Target, a copper-binding protein: MKLRYSFCVSLLVCLLASQWVAADDITRRATRLEPLELNAADGFSIKRYELEAGVYYRWRIQSDGLEEYKLLAPDFFRESWIDQVVVEGLEVKPMGLHAVEFDRSGQMDVWFVTIRPGTYPFYIEGLERQGFSGEFVVK

Starting design, a 73-residue minibinder: SYRGMSEDEVLALLRREANRMLSSGASSAEAKAVLATIILAVQDSDDPAEKRLKHAGRRAYRELVVQDIDANQ

Backbone model:
């Protein structure tokens, strides 16, 4: 009896661990894009992302706080499903996205699925000629 | 004290201090680092004078960035 309950407890722990690992895998299945650094002296750290339509991505955007950055990608956001924006561990579930704006140093994660192939600009409003112009190429 | 100044007056002050640093042999990077320190110290403030300092600091920083671009062209 005690040996049998010991095996049952061990099996239950394995099943629970199994499910916990599977849940972890699901929450980490997004393809993580190289983080976009917003640097007031240098502009965007990445000026071109090559993406595949129908793939789930996490786009990390990091501000140095040395400018007010309004990041726009209107054609891209229109052609993508925006699943969430995460700011300091808080999840926003939007019905669409117009812009993300930084008025301090910090980080936002944009989680999205691209839908339609194409080339889509992204830029900082008013700073395009200072290295803040880039593109998504979705194939 | 900068607290009684308009944003434009604070910018003029920061521009004068950055130019003094450059004239004394500091690099553009060193002058920008001083401005960055000021900006970041007040970036979360709700105080109107500190908001003006933040905005003027960002404007002064941008002037040095533009000067660096022009010097490298």
């Amino acid at each position: 009896m005690k040996l049998r309950y010991s095996f049952c407890v061990s099996l239950l722990v394995c099943l629970l661990a199994s499910q916990w690992v599977a849940a972890d895998d699901i929450t980490r299945r997004a393809t993580r894009l190289e983080p976009l650094e917003l640097n007031a002296a240098d502009g965007f750290s990445i000026k071109r992302y090559e993406l595949e339509a129908g793939v789930y991505y996490r786009w990390r955007i990091q501000s140095d706080g040395l400018e007010e950055y309004k990041l726009l990608a209107p054609d891209f956001f229109r052609e993508s499903w925006i699943d969430q924006v995460v700011v300091e561990g808080l999840e926003v579930k939007p019905m669409g996205l117009h812009a993300v704006e930084f008025d301090r140093s910090g980080q936002m994660d944009v989680w999205f699925v691209t839908i339609r192939p194409g080339t889509y600009p992204f830029y900082i409003e008013g700073l395009e000629r200072q290295g803040f112009s880039g593109e998504f190429v979705v194939k | 004290s900068y607290r009684g100044m308009s944003e434009d007056e604070v910018l003029a002050l920061l521009r004068r201090e950055a130019n003094r640093m450059l004239s004394s042999g500091a690099s553009s990077a060193e002058a920008k680092a001083v401005l960055a320190t000021i900006i970041l110290a007040v970036q979360d403030s709700d105080d109107p004078a500190e908001k003006r300092l933040k905005h003027a600091g960002r404007r002064a920083y941008r002037e040095l960035v533009v000067q660096d671009i022009d010097a490298n062209q």

The site lay in the target's loops. Binder helices 2 and 3 surrounded the hydrophobic side chain of target L66, while target E67, D103 and R104 formed salt bridges nearby. All structures and outcomes described here were predicted by computation, and none was tested in the laboratory. Each trial mutated the reference, meaning the best binder design up to that point.

## Trial 1

Y61->I and R62->S altered helix 3, where Y61 lay against target A40 and L66, and R62 paired with target E67 and touched L127 and Q130. Predicted binding was greatly reduced. The variant could not be placed reliably on the target, and the loss could not be assigned to either mutation.

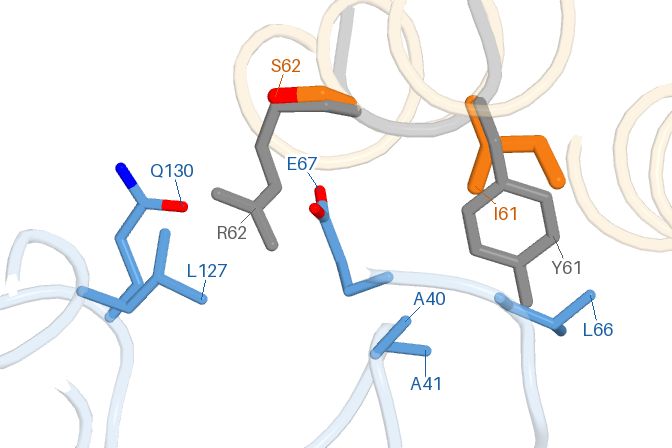
Y61->I and R62->S overlaid on the earlier pose, with old side chains in gray, new ones in orange and target residues, including A40, L66 and E67, in blue. Only one of the repeated predictions is pictured each time, with dashes for its possible hydrogen bonds; some don't hold up in repeat predictions, and the text doesn't count them.

## Trial 2

K54->R exchanged the helix 3 lysine that formed a salt bridge with target D103. The variant was expected to be a weaker binder. Arginine kept the charge but held no lasting contact, suggesting that side-chain geometry also mattered.

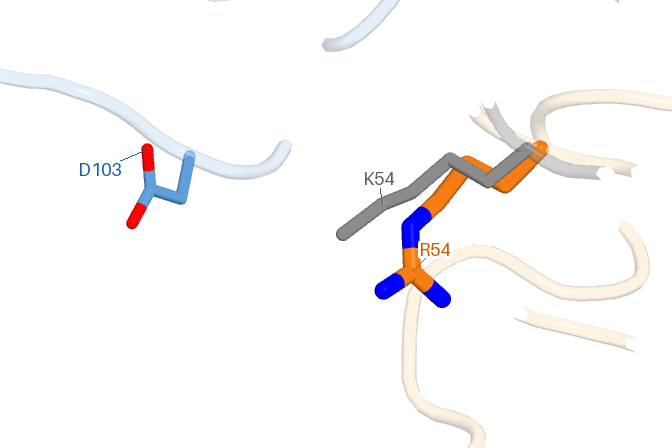
K54->R beside target D103.

## Trial 3

V65->W enlarged a helix 3 residue that rested on target A41. Predicted binding was sharply reduced. No dependable bound arrangement emerged, possibly because the indole ring could not fit where valine had.

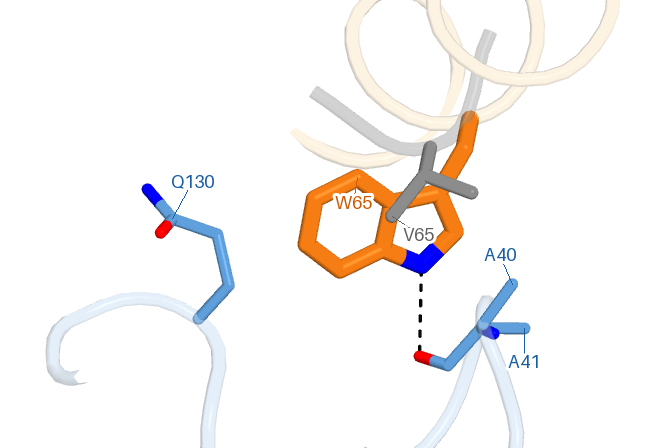
V65->W with target A40, A41 and Q130.

## Trial 4

K32->R in helix 2 was combined with H55->K in helix 3. K32 only grazed target A41, and H55 had no persistent target partner. Predicted binding improved, and this variant became the reference. R32 still only brushed target A41 and K55 remained unengaged, so their contacts did not explain the gain.

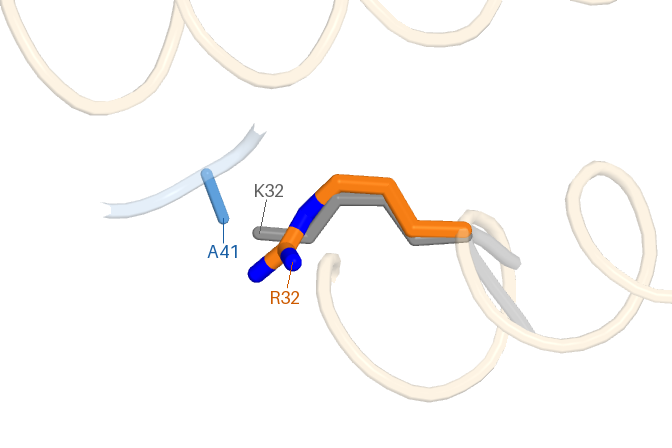
K32->R near target A41.

## Trial 5

A36->R and L40->K changed helix 2, where both original residues touched target L66 and L40 also met target G65. A much weaker binder was expected. R36 still reached target L66, but K40 traded its packing for a hydrogen bond to the target D64 backbone, and binder Q43 stopped resting on target R104. Long, charged side chains probably suited this nonpolar patch poorly.

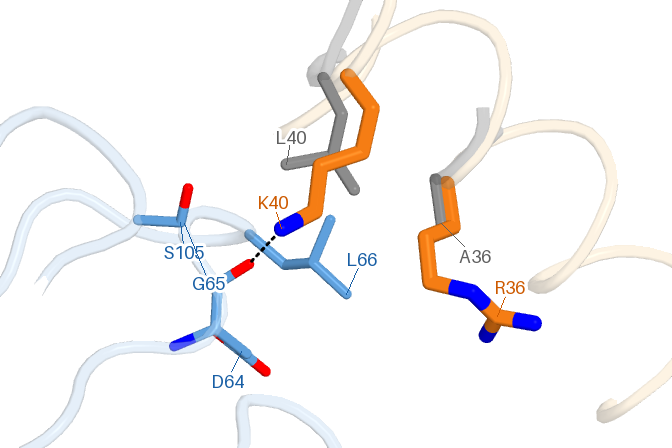
A36->R and L40->K with target D64, G65, L66 and S105.

## Trial 6

Q43->E was paired with R62->G. Loop residue Q43 touched target R104 and hydrogen-bonded to S105, while R62 engaged target E67 and Q130. Predicted binding was greatly reduced, and the binder's placement became uncertain. Glutamate lacks glutamine's hydrogen-bond donor, and glycine removes a charge while favoring a looser helix, so either could have contributed.

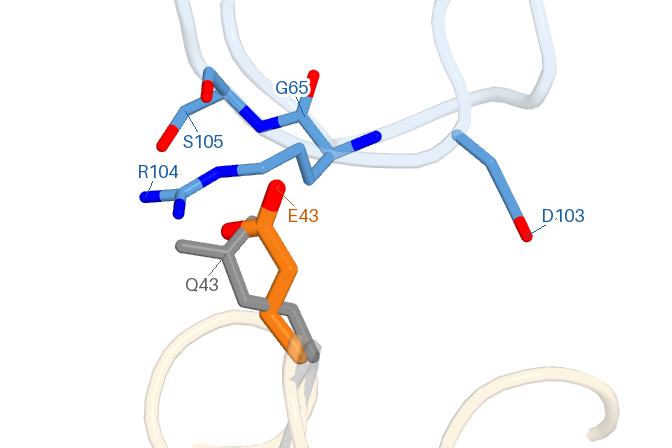
Q43->E overlaid on the earlier pose, with target D103, R104 and S105.

## Trial 7

V66->N placed an amide at a helix 3 position with no stable target contact. The variant was expected to be a stronger binder and became the reference. N66 hydrogen-bonded to target Q130, against which binder I69 now packed in place of R62, and binder D70 gained a salt bridge with target R129. The amide appeared to help anchor the end of the helix.

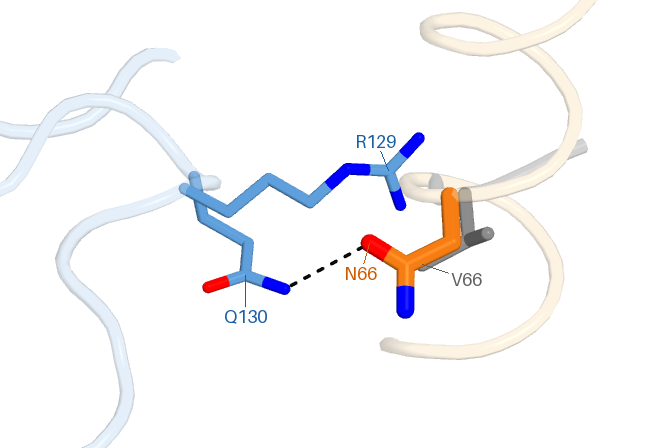
V66->N with target R129 and Q130.

## Trial 8

A36->V added bulk to the helix 2 alanine facing target L66. Predicted binding was strongly reduced. V36 kept that contact, but binder L40 lost target G65 and L66, and R62 lost target L127. New hydrogen bonds from K54 and R62 to the target backbone did not compensate. The branched valine probably displaced the neighboring packing.

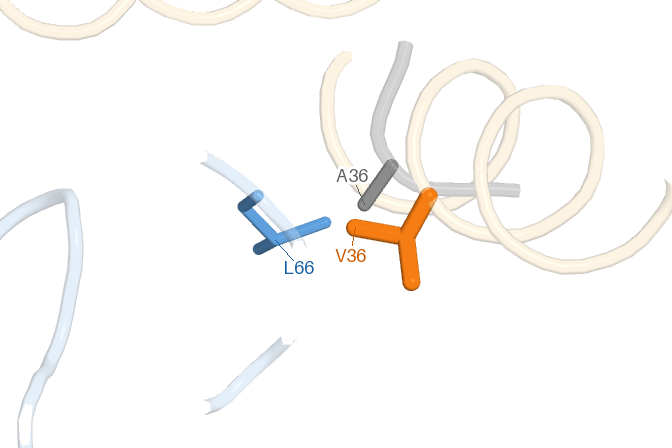
A36->V beside target L66.

## Trial 9

A36->F and D44->F replaced the alanine touching target L66 and the loop aspartate paired with target R104. The result was expected to be a far weaker binder. No reliable complex was obtained. Crowding at position 36 was plausible, although its effect was not separated from that of D44->F.

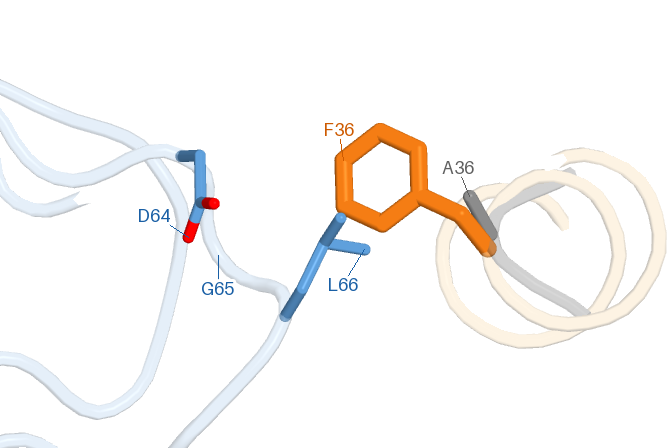
A36->F overlaid on the earlier pose, with target D64, G65 and L66.

## Trial 10

L40->F substituted the helix 2 leucine that covered target G65 and L66. Predicted binding was greatly reduced. F40 retained only target L66, and binder Q43 lost its packing against target R104. Hydrophobicity alone seemed insufficient, with the flat ring fitting less well than leucine.

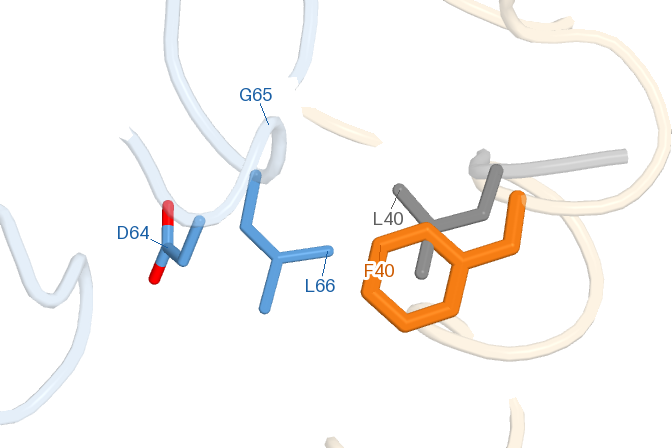
L40->F with target D64, G65 and L66.

## Trial 11

L11->F in helix 1 and T37->P in helix 2 changed residues that made no sustained contact with the target. Predicted binding improved, and both were carried into the new reference. Neither new residue engaged the target, and binder R62 lost its contact with target L127, leaving the gain unexplained. An indirect effect on the fold was possible, since proline can bend a helix.

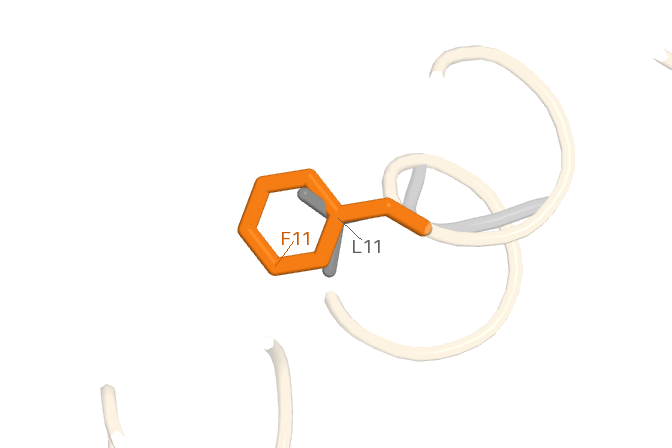
L11->F, with no target residue close enough to draw.

## Trial 12

Y2->L altered a loop residue near the binder's N-terminus that had no regular target partner. Predicted binding was essentially unchanged, and the reference was kept. Leucine was equally unengaged, consistent with a minor role for this position.

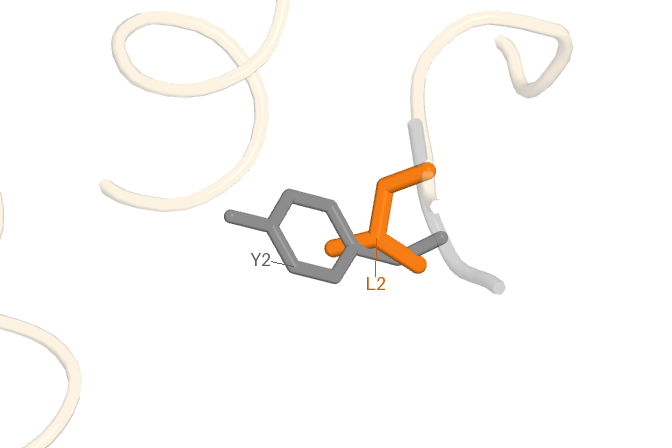
Y2->L, with no target residue near enough to show.

## Trial 13

Y61->L removed the helix 3 ring that now lay against target A40, A41 and L66. Predicted binding stayed about the same, and the mutation was not retained. L61 touched only target L66, suggesting that nonpolar contact there mattered more than tyrosine's wider reach.

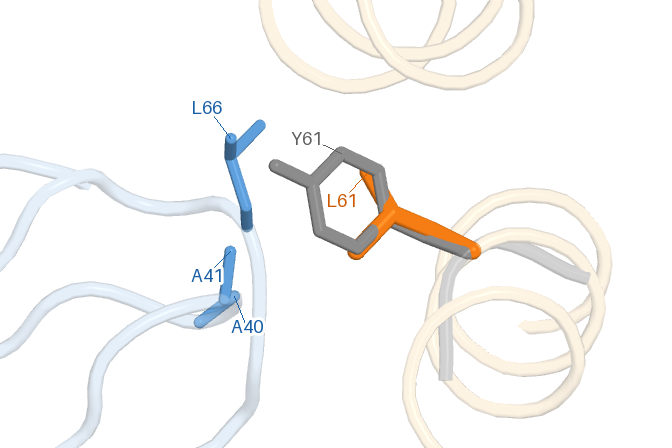
Y61->L with target A40, A41 and L66.

## Trial 14

R58->A and I69->L were made in helix 3. R58 had paired with target D103, hydrogen-bonded to the backbone of target G65 and D103, and lain along target L66 and E67. I69 touched target R129 and Q130. A weaker binder was expected. L69 kept its partners, whereas A58 merely skimmed target L66 and E67. Binder V65 also lost target A41, although K54 and R62 gained contacts. Loss of the arginine's network was the likelier cause, but it was not tested alone.

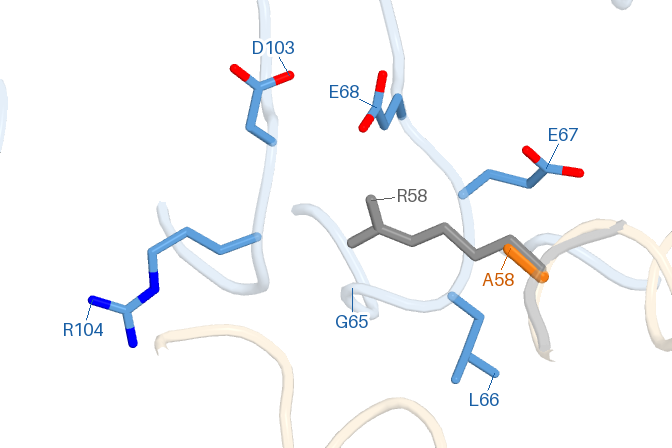
R58->A with target G65, L66, E67 and D103.

## Trial 15

A36->M, facing target L66, accompanied D70->Y, which replaced the helix 3 partner of target R129. Predicted binding was sharply reduced. M36 still touched target L66, but Y70 held no contact, and binder Y61, N66 and I69 lost target A41, Q130 and R129, respectively. Added bulk, the missing salt bridge or both may have loosened helix 3 from the target.

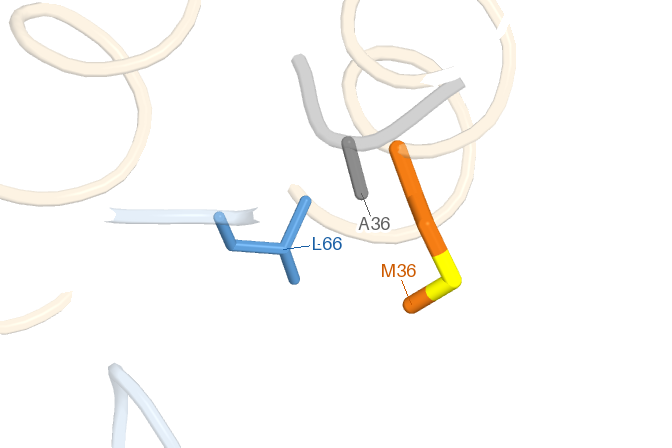
A36->M beside target L66.

## Trial 16

D44->V removed the charge from the loop residue that lay against target R104 and formed a salt bridge with it. Predicted binding was roughly unchanged, so the reference stood. Valine preserved the packing, suggesting that the salt bridge was dispensable.

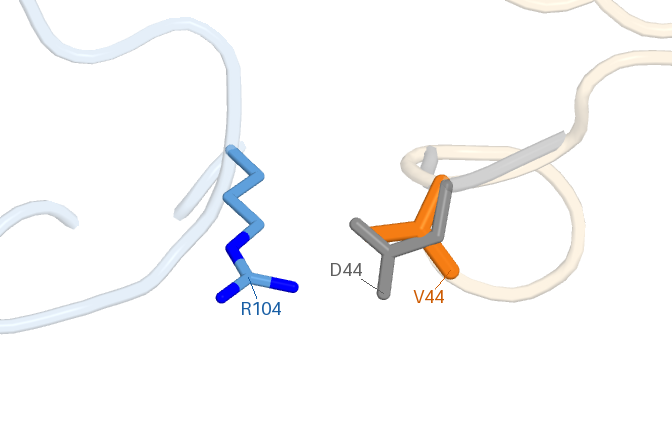
D44->V beside target R104.

## Trial 17

Q43->W and N66->H replaced amides that hydrogen-bonded to target S105 and Q130, respectively. The variant was expected to be a much weaker binder, and its position on the target was poorly defined. The rings may have been unable to reproduce the amides' bonding geometry, though their separate effects were unknown.

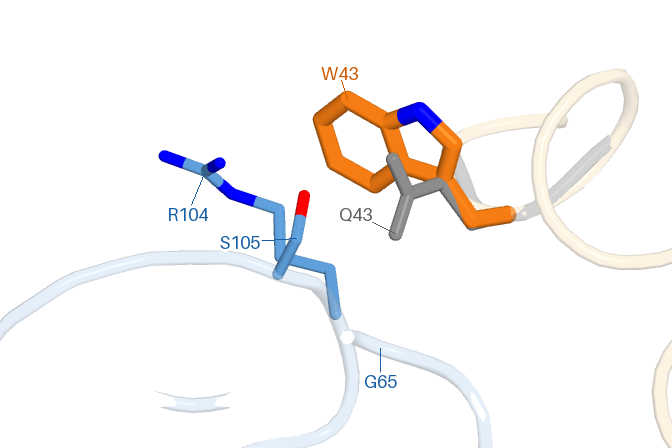
Q43->W overlaid on the earlier pose, with target G65, R104 and S105.

## Trial 18

A36->H and Y61->R changed residues that both touched target L66, with Y61 also covering target A40 and A41. Predicted binding was greatly reduced. H36 remained against target L66. R61 kept target A40 and paired with E67 but left L66 and A41, and binder V65 also lost target A41. The new salt bridge apparently could not offset lost packing, crowding at position 36, or both.

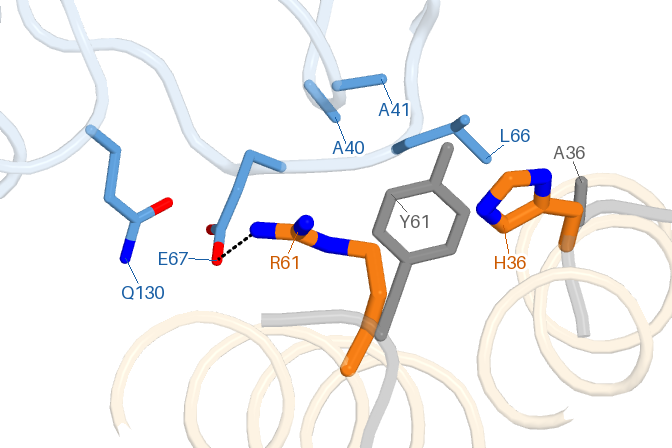
A36->H and Y61->R with target A40, A41, L66 and E67.

## Trial 19

A36->K lengthened the residue beside target L66, while I69->G removed the side chain resting on target R129 and Q130. A far weaker binder was expected. K36 still met target L66, but G69 had no lasting contact, and binder Y61, N66 and D70 lost target A41, Q130 and R129, respectively. The similarity to trial 15 suggested that a long residue at position 36 disturbed helix 3, although glycine could also have destabilized it.

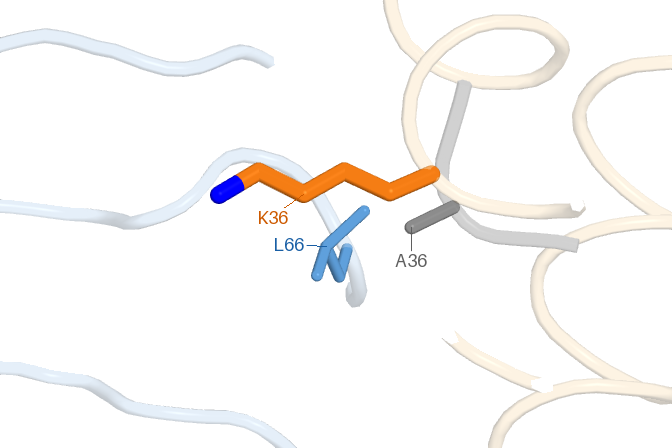
A36->K beside target L66.

## Final design and target preferences

The best design was the reference established in trial 11: SYRGMSEDEVFALLRREANRMLSSGASSAEARAVLAPIILAVQDSDDPAEKRLKKAGRRAYRELVNQDIDANQ

It carried L11->F, K32->R, T37->P, H55->K and V66->N. Its interface was modelled with confidence, and it was expected to be a much stronger binder than the starting design.

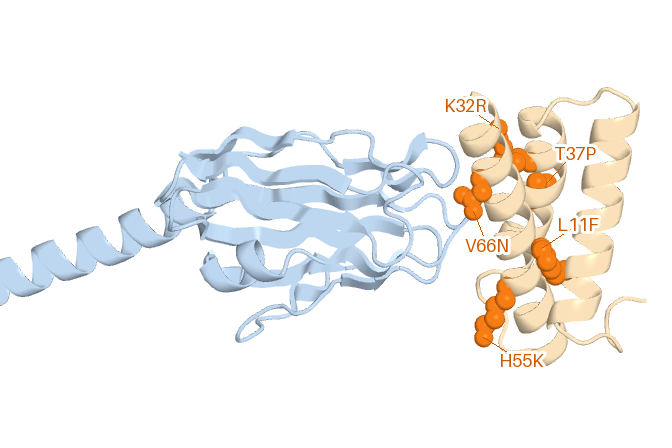
The final complex, with the target in pale blue, the binder in pale orange and side chains that differ from the start as orange spheres.

The predictions favored a close nonpolar fit around target L66, supplied by binder A36, I39, L40 and Y61. Position 36 appeared to need a very small side chain: every variant that enlarged it fared far worse, although only valine was tested alone. Leucine was preferred to phenylalanine at position 40, while position 61 accepted tyrosine or leucine. Against target A41, valine at position 65 was strongly preferred to tryptophan.

Around this core, the favored design placed K54 and R58 against target D103, R62 against target E67, and the Q43 amide against target S105. Asparagine at position 66 bonded to target Q130 and brought I69 and D70 into the interface. Binder Y2 and the charge of D44 appeared replaceable, and the gains from the paired mutations at positions 32 and 55 and at 11 and 37 had no clear contact explanation. The predictions argued chiefly against adding bulk or charge to the nonpolar core, and against removing the polar side chains that engaged target D103, E67 and S105.